Engineer: The target is the RNA polymerase subunit sigma-24 from Verrucomicrobiota: MEHAESLFQTHSGSGDALSEDRIFERTWAETLVTGGLDRLAAFYKTEGKEKLFEELRVFLPGSEAPLPSYAALAVRLGTQESTLRSHVTRLRARYREALREEVRHTVQTDGEVDAELRELLRVLTAS

The starting binder is a nanobody: QVQLVESGGGSVQAGGSLRLSCAASGYTFSDYIVGWFRQAPGKEREGVAALSGSNGKTYYADSVKGRFTVSLDNAKNTVYLQMNSLKPEDTALYYCAANFAVYIQGLDENYFDYWGQGTQVTVSA

Folding the sequences together gives this model.
Amino acid sequence: MEHAESLFQTHSGSGDALSEDRIFERTWAETLVTGGLDRLAAFYKTEGKEKLFEELRVFLPGSEAPLPSYAALAVRLGTQESTLRSHVTRLRARYREALREEVRHTVQTDGEVDAELRELLRVLTAS
Amino acid sequence: QVQLVESGGGSVQAGGSLRLSCAASGYTFSDYIVGWFRQAPGKEREGVAALSGSNGKTYYADSVKGRFTVSLDNAKNTVYLQMNSLKPEDTALYYCAANFAVYIQGLDENYFDYWGQGTQVTVSA
């Protein structure tokens, strides 16, 4: 090889190959998450709701900040808590759709999207 | 549209067992985290247990660890809460809740966007 090359490197190999597979897998997943967020941000901008998106972004993946209290956030935004919860539920549902669209770009056929999305979720939620 | 229906509540004497069920329609649990919450009279609603359908990870409140077990039956698209060694303090309205699995933060109810109507559990001394 190429197997001779593999021999020179593969004693680092099965453990290192598994580690490299996990790194590639993680990078793939993070790229899709970021792409989904960008797609969602663009959608909210075209709807004239970019300020709403920025205020609620903390409720999406990739934020390490603690979730704000809905009561406190509702006061700050001058709205009712129930309205805010509806906005967040819709935002999260739209993110799922955006993430699905990102996944569609990574598969050969539309029929593969659901399986690939499940694989993405497995990687993102692996302990 | 995600819809959740709880069942299995009832009355039982202390030390007894109950199994709650949460059946979903409109999606499969493999993409979701599903949680159990409870609200006792005069108290705030609290997280009890949760299970991520994507990786099988489970979360438990300290007050129920070792007594309650959350599990998933993929074939029936149903999450169960097995409650053993029940105490009067476990008396509450129990809710099933769910969200897209990517939101993994344990038992904080604000990560759960979809909720059932609740099922009553009553534990007599």
């Amino acid at each position: 090889m190429e197997h001779a090359e593999s021999l020179f490197q593969t004693h680092s190999g099965s453990g290192d190959a598994l580690s490299e597979d996990r790194i590639f897998e993680r990078t793939w997943a993070e790229t899709l998450v970021t792409g989904g967020l960008d797609r969602l941000a663009a959608f909210y901008k075209t709807e004239g709701k970019e300020k709403l998106f920025e205020e609620l972004r903390v409720f999406l993946p990739g934020s390490e900040a603690p979730l704000p209290s809905y009561a406190a956030l509702a006061v700050r935004l001058g709205t009712q808590e129930s309205t805010l919860r509806s906005h967040v539920t819709r935002l999260r549902a739209r993110y799922r759709e955006a993430l699905r669209e990102e996944v569609r770009h990574t598969v050969q056929t539309d029929g593969e999207v659901d399986a690939e999305l499940r694989e993405l979720l497995r990687v993102l939620t692996a302990s | 549209q995600v819809q959740l229906v709880e069942s299995g509540g009832g009355s039982v004497q202390a030390g007894g067992s109950l199994r709650l069920s949460c059946a979903a329609s409109g999606y499969t649990f493999s993409d979701y985290i599903v949680g159990w919450f409870r609200q006792a009279p005069g108290k705030e609603r609290e997280g009890v247990a949760a299970l991520s359908g994507s990786n099988g990870k489970t979360y438990y409140a300290d007050s129920v660890k070792g007594r309650f077990t959350v599990s998933l039956d993929n074939a029936k698209n149903t999450v169960y809460l097995q409650m053993n060694s029940l105490k009067p303090e476990d008396t509450a309205l129990y809710y099933c809740a769910a969200n897209f699995a990517v939101y993994i933060q344990g038992l904080d109810e604000n990560y759960f966007d979809y909720w059932g109507q609740g099922t009553q559990v009553t534990v007599s001394a």

How does it sit?

Analyst: The structures and outcomes here are all computational predictions, not experimental measurements. Numbering is sequential along each chain. The binder's CDR3 lays Phe100 and Val102 against target Leu121, while its Asp113 pairs with target Arg92. In CDR1, Asp31 pairs with target Arg96, and CDR2 meets target Thr125.

Engineer: What does Tyr111Glu + Asp113Leu do to the binder?

Analyst: In CDR3, Tyr111 rests on target Leu67, and Asp113 hydrogen-bonds to target Thr89 besides its salt bridge. The mutant is strongly disfavored by the calculation, and no reliable pose emerges. Losing either the aromatic contact or the charge pair could be responsible.

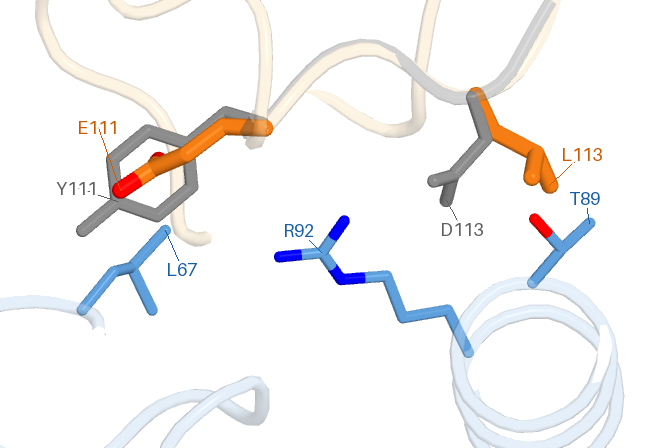
Tyr111Glu + Asp113Leu overlaid on the earlier pose near target Leu67, Thr89 and Arg92, with old side chains gray, new ones orange and target residues blue. Each close-up shows one of several predicted models, with close polar atoms joined by dashes; the description keeps to bonds found in a majority of the models.

Engineer: And Ser54Leu + Asp113Asn?

Analyst: Ser54, in CDR2, touches target Leu121 and hydrogen-bonds to Thr125; Asp113 holds target Thr89 and Arg92. The calculation heavily disfavors this pair and cannot place it with confidence. Asparagine keeps aspartate's shape without its charge, which may matter, but the leucine could also contribute.

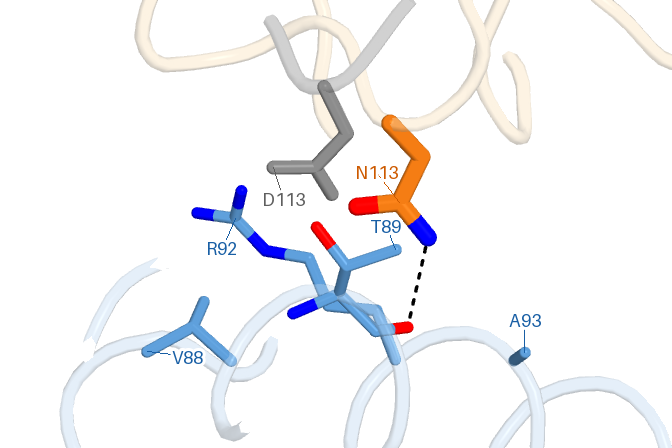
Asp113Asn beside target Val88, Thr89, Arg92 and Ala93.

Engineer: How about Val102Ser + Asn110Gly?

Analyst: Val102 lies against target Pro61 and Leu121. Asn110 touches target Tyr70 and hydrogen-bonds to Arg85 and, through its own backbone, Arg92. This mutant is sharply disfavored, with no dependable pose. Serine offers less nonpolar surface and glycine may loosen CDR3, but their effects cannot be separated.

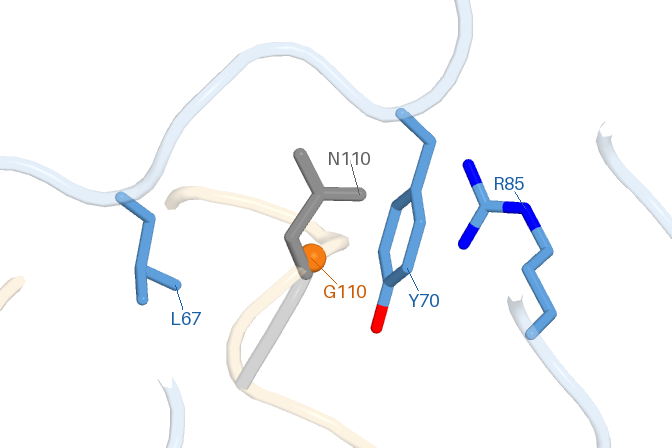
Asn110Gly overlaid on the earlier pose, with target Leu67, Tyr70 and Arg85.

Engineer: What happens with Asn55Val + Asp113Arg?

Analyst: Asn55, in CDR2, hydrogen-bonds to target Thr125, and Asp113 pairs with target Arg92. The calculation strongly disfavors the mutant and leaves its placement uncertain. Arginine would bring like charges together, a plausible cost, while valine gives up side-chain hydrogen bonding.

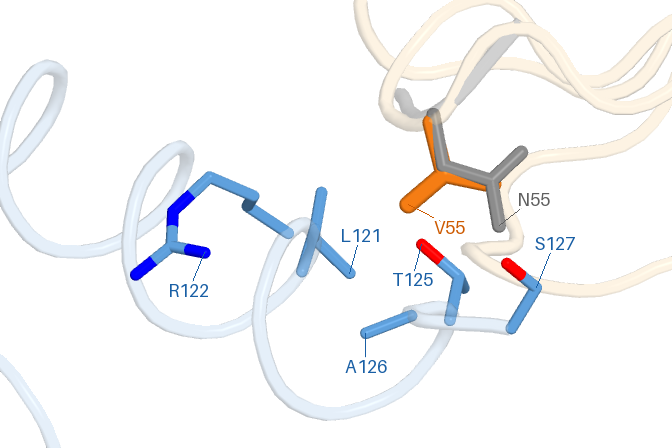
Asn55Val overlaid on the earlier pose, near target Leu121, Arg122 and Thr125.

Engineer: And Phe100Met + Asp113Tyr?

Analyst: Phe100 nestles among target Arg96, Leu99 and Leu121, and Asp113 engages target Thr89 and Arg92. The pair is disfavored by a wide margin and finds no trustworthy pose. Removing either the ring at 100 or the charge at 113 might explain it. The starting design remains the incumbent, the best so far.

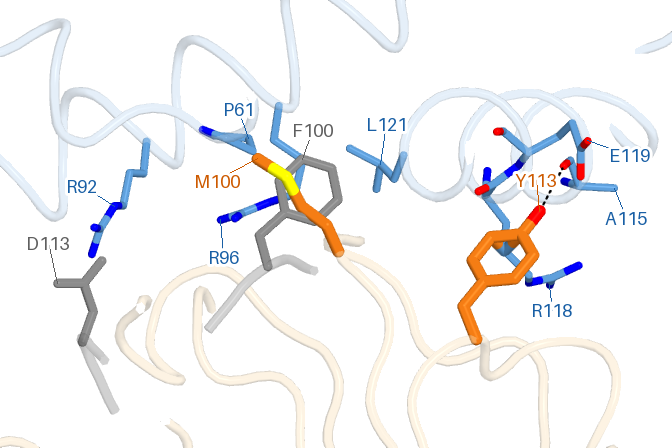
Phe100Met + Asp113Tyr, with target residues including Pro61, Arg92, Arg96 and Leu121.

Engineer: What about Ser54Val + Val102Leu?

Analyst: Ser54 meets target Leu121 and Thr125, and Val102 meets target Pro61 and Leu121. This mutant is favored by the calculation and becomes the incumbent, so both substitutions carry forward. Val54 gives up the hydrogen bond and lies against target Leu121 and Arg122. Leu102 touches target Pro61 and Leu124, while binder Tyr103 leaves target Leu60. Extra nonpolar surface probably suits this leucine-rich patch, though neither substitution can take the credit alone.

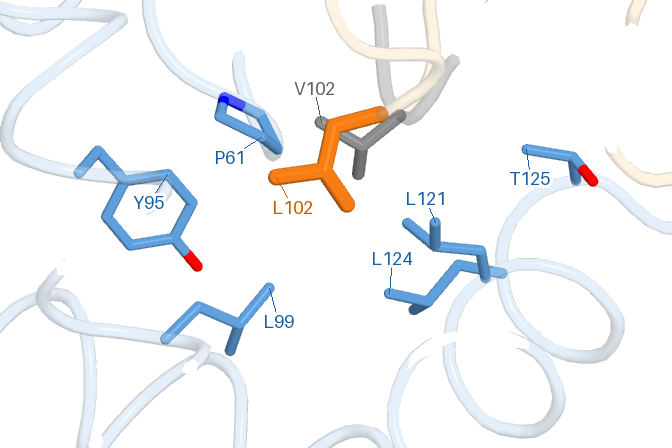
Val102Leu among target Pro61, Tyr95, Leu99, Leu121, Leu124 and Thr125.

Engineer: How does Lys57Ser fare on that background?

Analyst: Lys57, in CDR2, has no lasting contact with the target. The calculation disfavors the substitution. Ser57 has none either, but contacts change elsewhere. Binder Phe100, Leu102 and Gln105 gain target Pro61, Thr125 and Ser63, respectively. Binder Asn55 and Asn110 lose hydrogen bonds, and Tyr103 leaves target Pro61. These exchanges do not clearly explain the result.

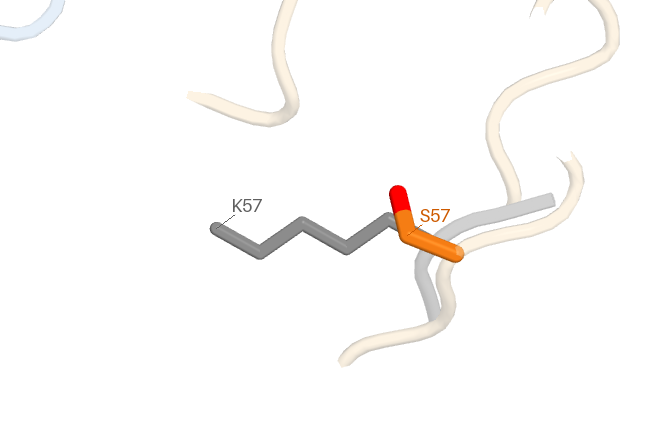
Lys57Ser with the old binder overlaid on the new pose and no target residue near enough to draw.

Engineer: And Asp113Gly?

Analyst: In the incumbent, Asp113 touches target Thr89 and forms the salt bridge with Arg92. Its replacement is strongly disfavored, leaving no reliable pose. This isolates position 113. Leucine, asparagine, arginine, tyrosine and glycine all remove the negative charge, so the salt bridge is a likely anchor.

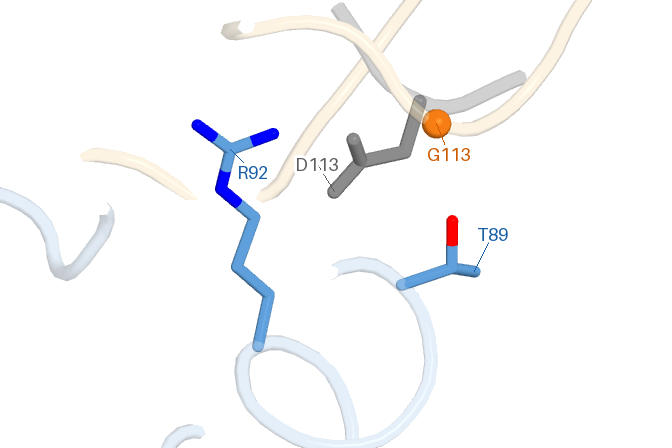
Asp113Gly with target Thr89 and Arg92.

Engineer: What comes of Asn99Trp + Leu102Asn?

Analyst: Asn99, in CDR3, only grazes target Arg92, while Leu102 sits against target Pro61 and Leu124. The calculation heavily disfavors the mutant, and its position is unresolved. A polar amide may suit the nonpolar patch poorly, or tryptophan may be too bulky; the pair cannot tell us which.

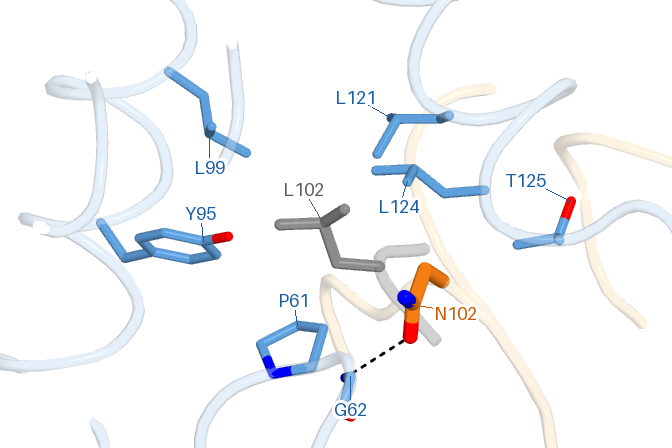
Leu102Asn with target residues including Pro61, Leu99, Leu121 and Leu124.

Engineer: What about Phe100Pro?

Analyst: In the incumbent, Phe100 contacts target Arg96, Leu99, Leu117 and Leu121. Proline is disfavored by the calculation. The pose shifts, and Pro100 offers only a backbone hydrogen bond to target Arg96. Binder Val54, Lys57 and Ala101 pick up contacts, but Asp31 loses its salt bridge and its contact with target Leu121. The large ring probably fills space that proline cannot.

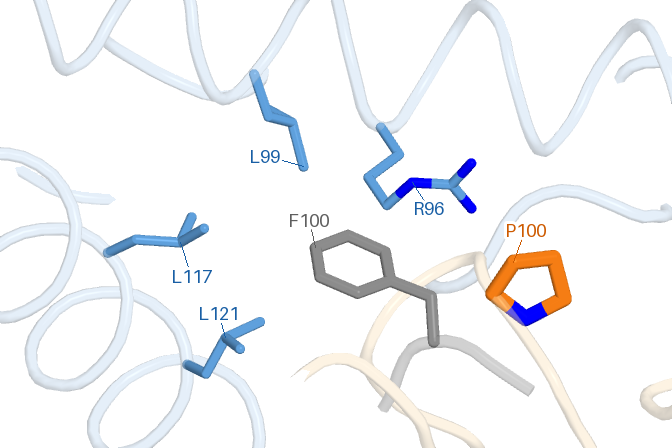
Phe100Pro facing target Arg96, Leu99, Leu117 and Leu121.

Engineer: And Ser30Gln?

Analyst: Ser30, in CDR1, hydrogen-bonds to target Arg118. The calculation is essentially indifferent, so the incumbent stays. Gln30 merely brushes that arginine, and binder Asn55 loses a hydrogen bond to target Thr125. Neither bond seems to contribute much.

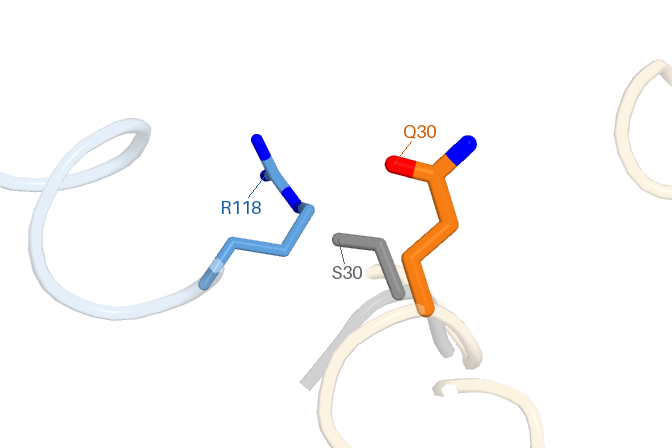
Ser30Gln next to target Arg118.

Engineer: How does Thr28Ser compare?

Analyst: Thr28, also in CDR1, makes no consistent contact with the target. The mutant comes out about level and is not kept. Ser28 stays clear of the target too, so the missing methyl group probably matters little. Binder Asn55 again loses its bond to target Thr125.

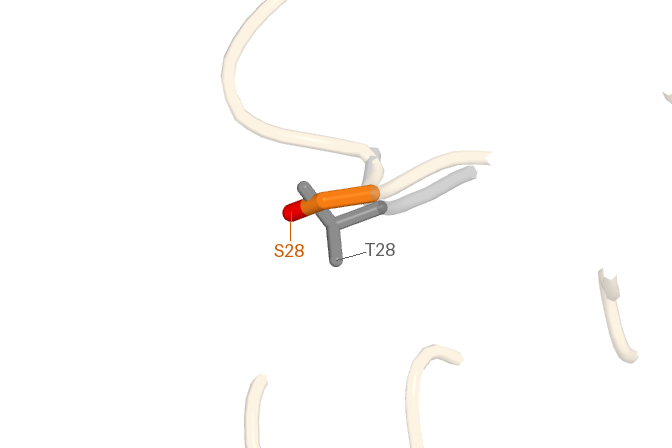
Thr28Ser, with no target residue close enough to show.

Engineer: What does Asn99Trp do by itself?

Analyst: Asn99 makes just that glancing contact with target Arg92. The calculation favors this mutant, which becomes the incumbent. Trp99 lies against target Leu67 and Arg92, and the pose shifts. Binder Phe100 gains target Pro61, Leu102 gains target Thr125, and Tyr103 trades target Pro61 for Glu64. Binder Asn55 loses a bond to target Thr125, and Asn110 leaves target Tyr70. The broad indole ring plausibly suits both a leucine and an arginine's flat, charged end. This also suggests that Leu102Asn was the liability in the earlier pair.

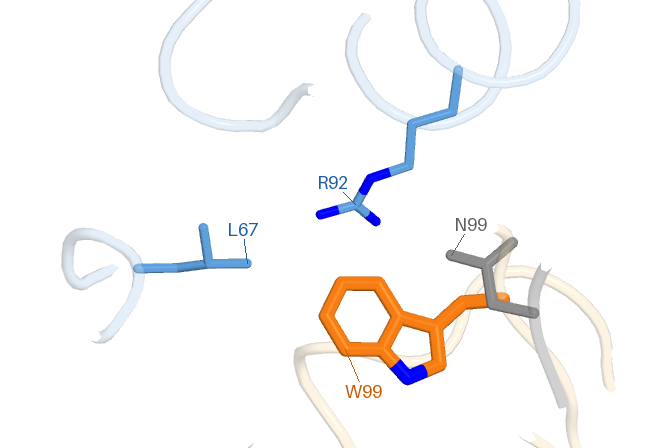
Asn99Trp with target Leu67 and Arg92.

Engineer: And Tyr111Glu alone?

Analyst: Tyr111 rests on target Leu67, and its backbone now hydrogen-bonds to target Arg92. The substitution is strongly disfavored, with no credible pose. Although an arginine is nearby, glutamate probably cannot replace the ring's nonpolar contact with the leucine.

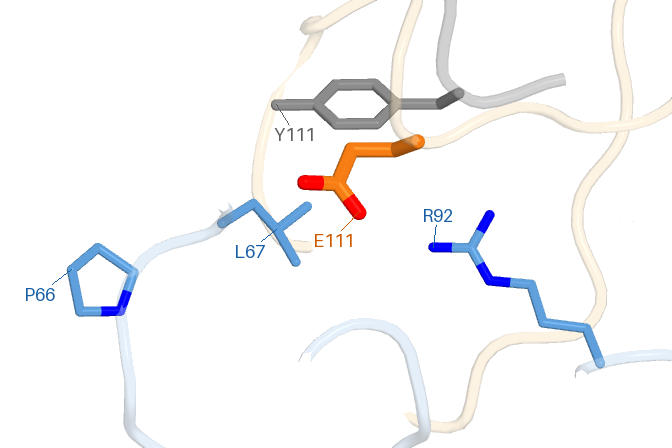
Tyr111Glu near target Pro66, Leu67 and Arg92.

Engineer: What about Gln105Leu?

Analyst: Gln105, in CDR3, hydrogen-bonds to the backbone of target Glu64, in a loop. The calculation disfavors the mutant by a wide margin. Leu105 finds no stable partner, and the pose shifts. Binder Tyr103 regains target Pro61, but binder Tyr32, Phe100 and Leu102 lose target Arg96, Pro61 and Thr125, respectively. Leucine's side chain cannot make the hydrogen bond, which probably helps hold CDR3 against that loop.

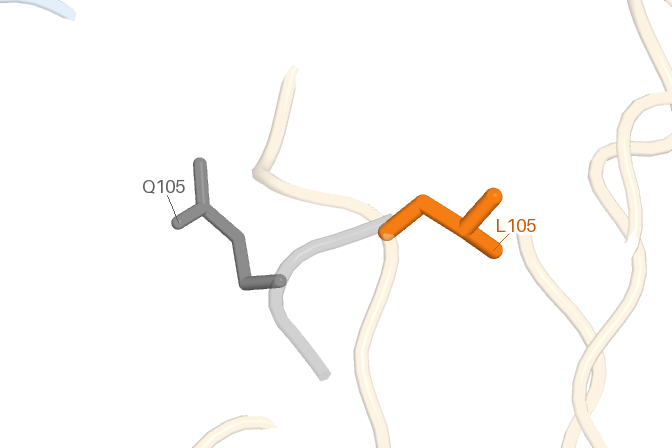
Gln105Leu with the old binder overlaid on the new pose and no target residue within drawing range.

Engineer: Which design is best overall?

Analyst: The one carrying Ser54Val + Asn99Trp + Val102Leu: QVQLVESGGGSVQAGGSLRLSCAASGYTFSDYIVGWFRQAPGKEREGVAALSGVNGKTYYADSVKGRFTVSLDNAKNTVYLQMNSLKPEDTALYYCAAWFALYIQGLDENYFDYWGQGTQVTVSA

The calculation strongly favors it over the start, with moderate confidence in the predicted interface.

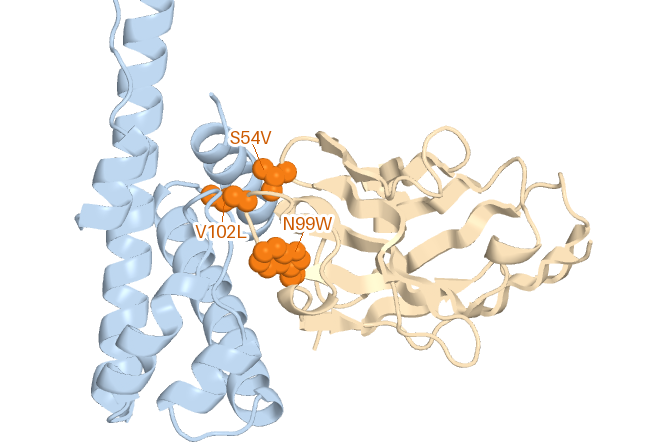
The whole final complex, with the target pale blue, the binder pale orange and the side chains of Ser54Val + Asn99Trp + Val102Leu as orange spheres.

Engineer: So what does this target want from a binder?

Analyst: The predictions favor an interface carried mainly by CDR3. They favor aspartate at binder position 113 opposite target Arg92, tryptophan at 99 against target Leu67 and Arg92, and tyrosine at 111 on that same leucine. Around target Pro61 and Leu121 they favor nonpolar side chains: binder Phe100, along with Val54 and Leu102, whose gain is seen only as a pair. Position 105 appears to need a hydrogen-bonding side chain, such as glutamine, for the target's loop backbone.

Binder positions 28 and 30 tolerate the polar swaps tried, whereas Lys57 is preferred to serine for unclear reasons. The predictions argue against removing the charge at 113, replacing the rings at 100 and 111 with proline and glutamate respectively, putting leucine at 105 and, on the evidence of paired substitutions, making 102 polar.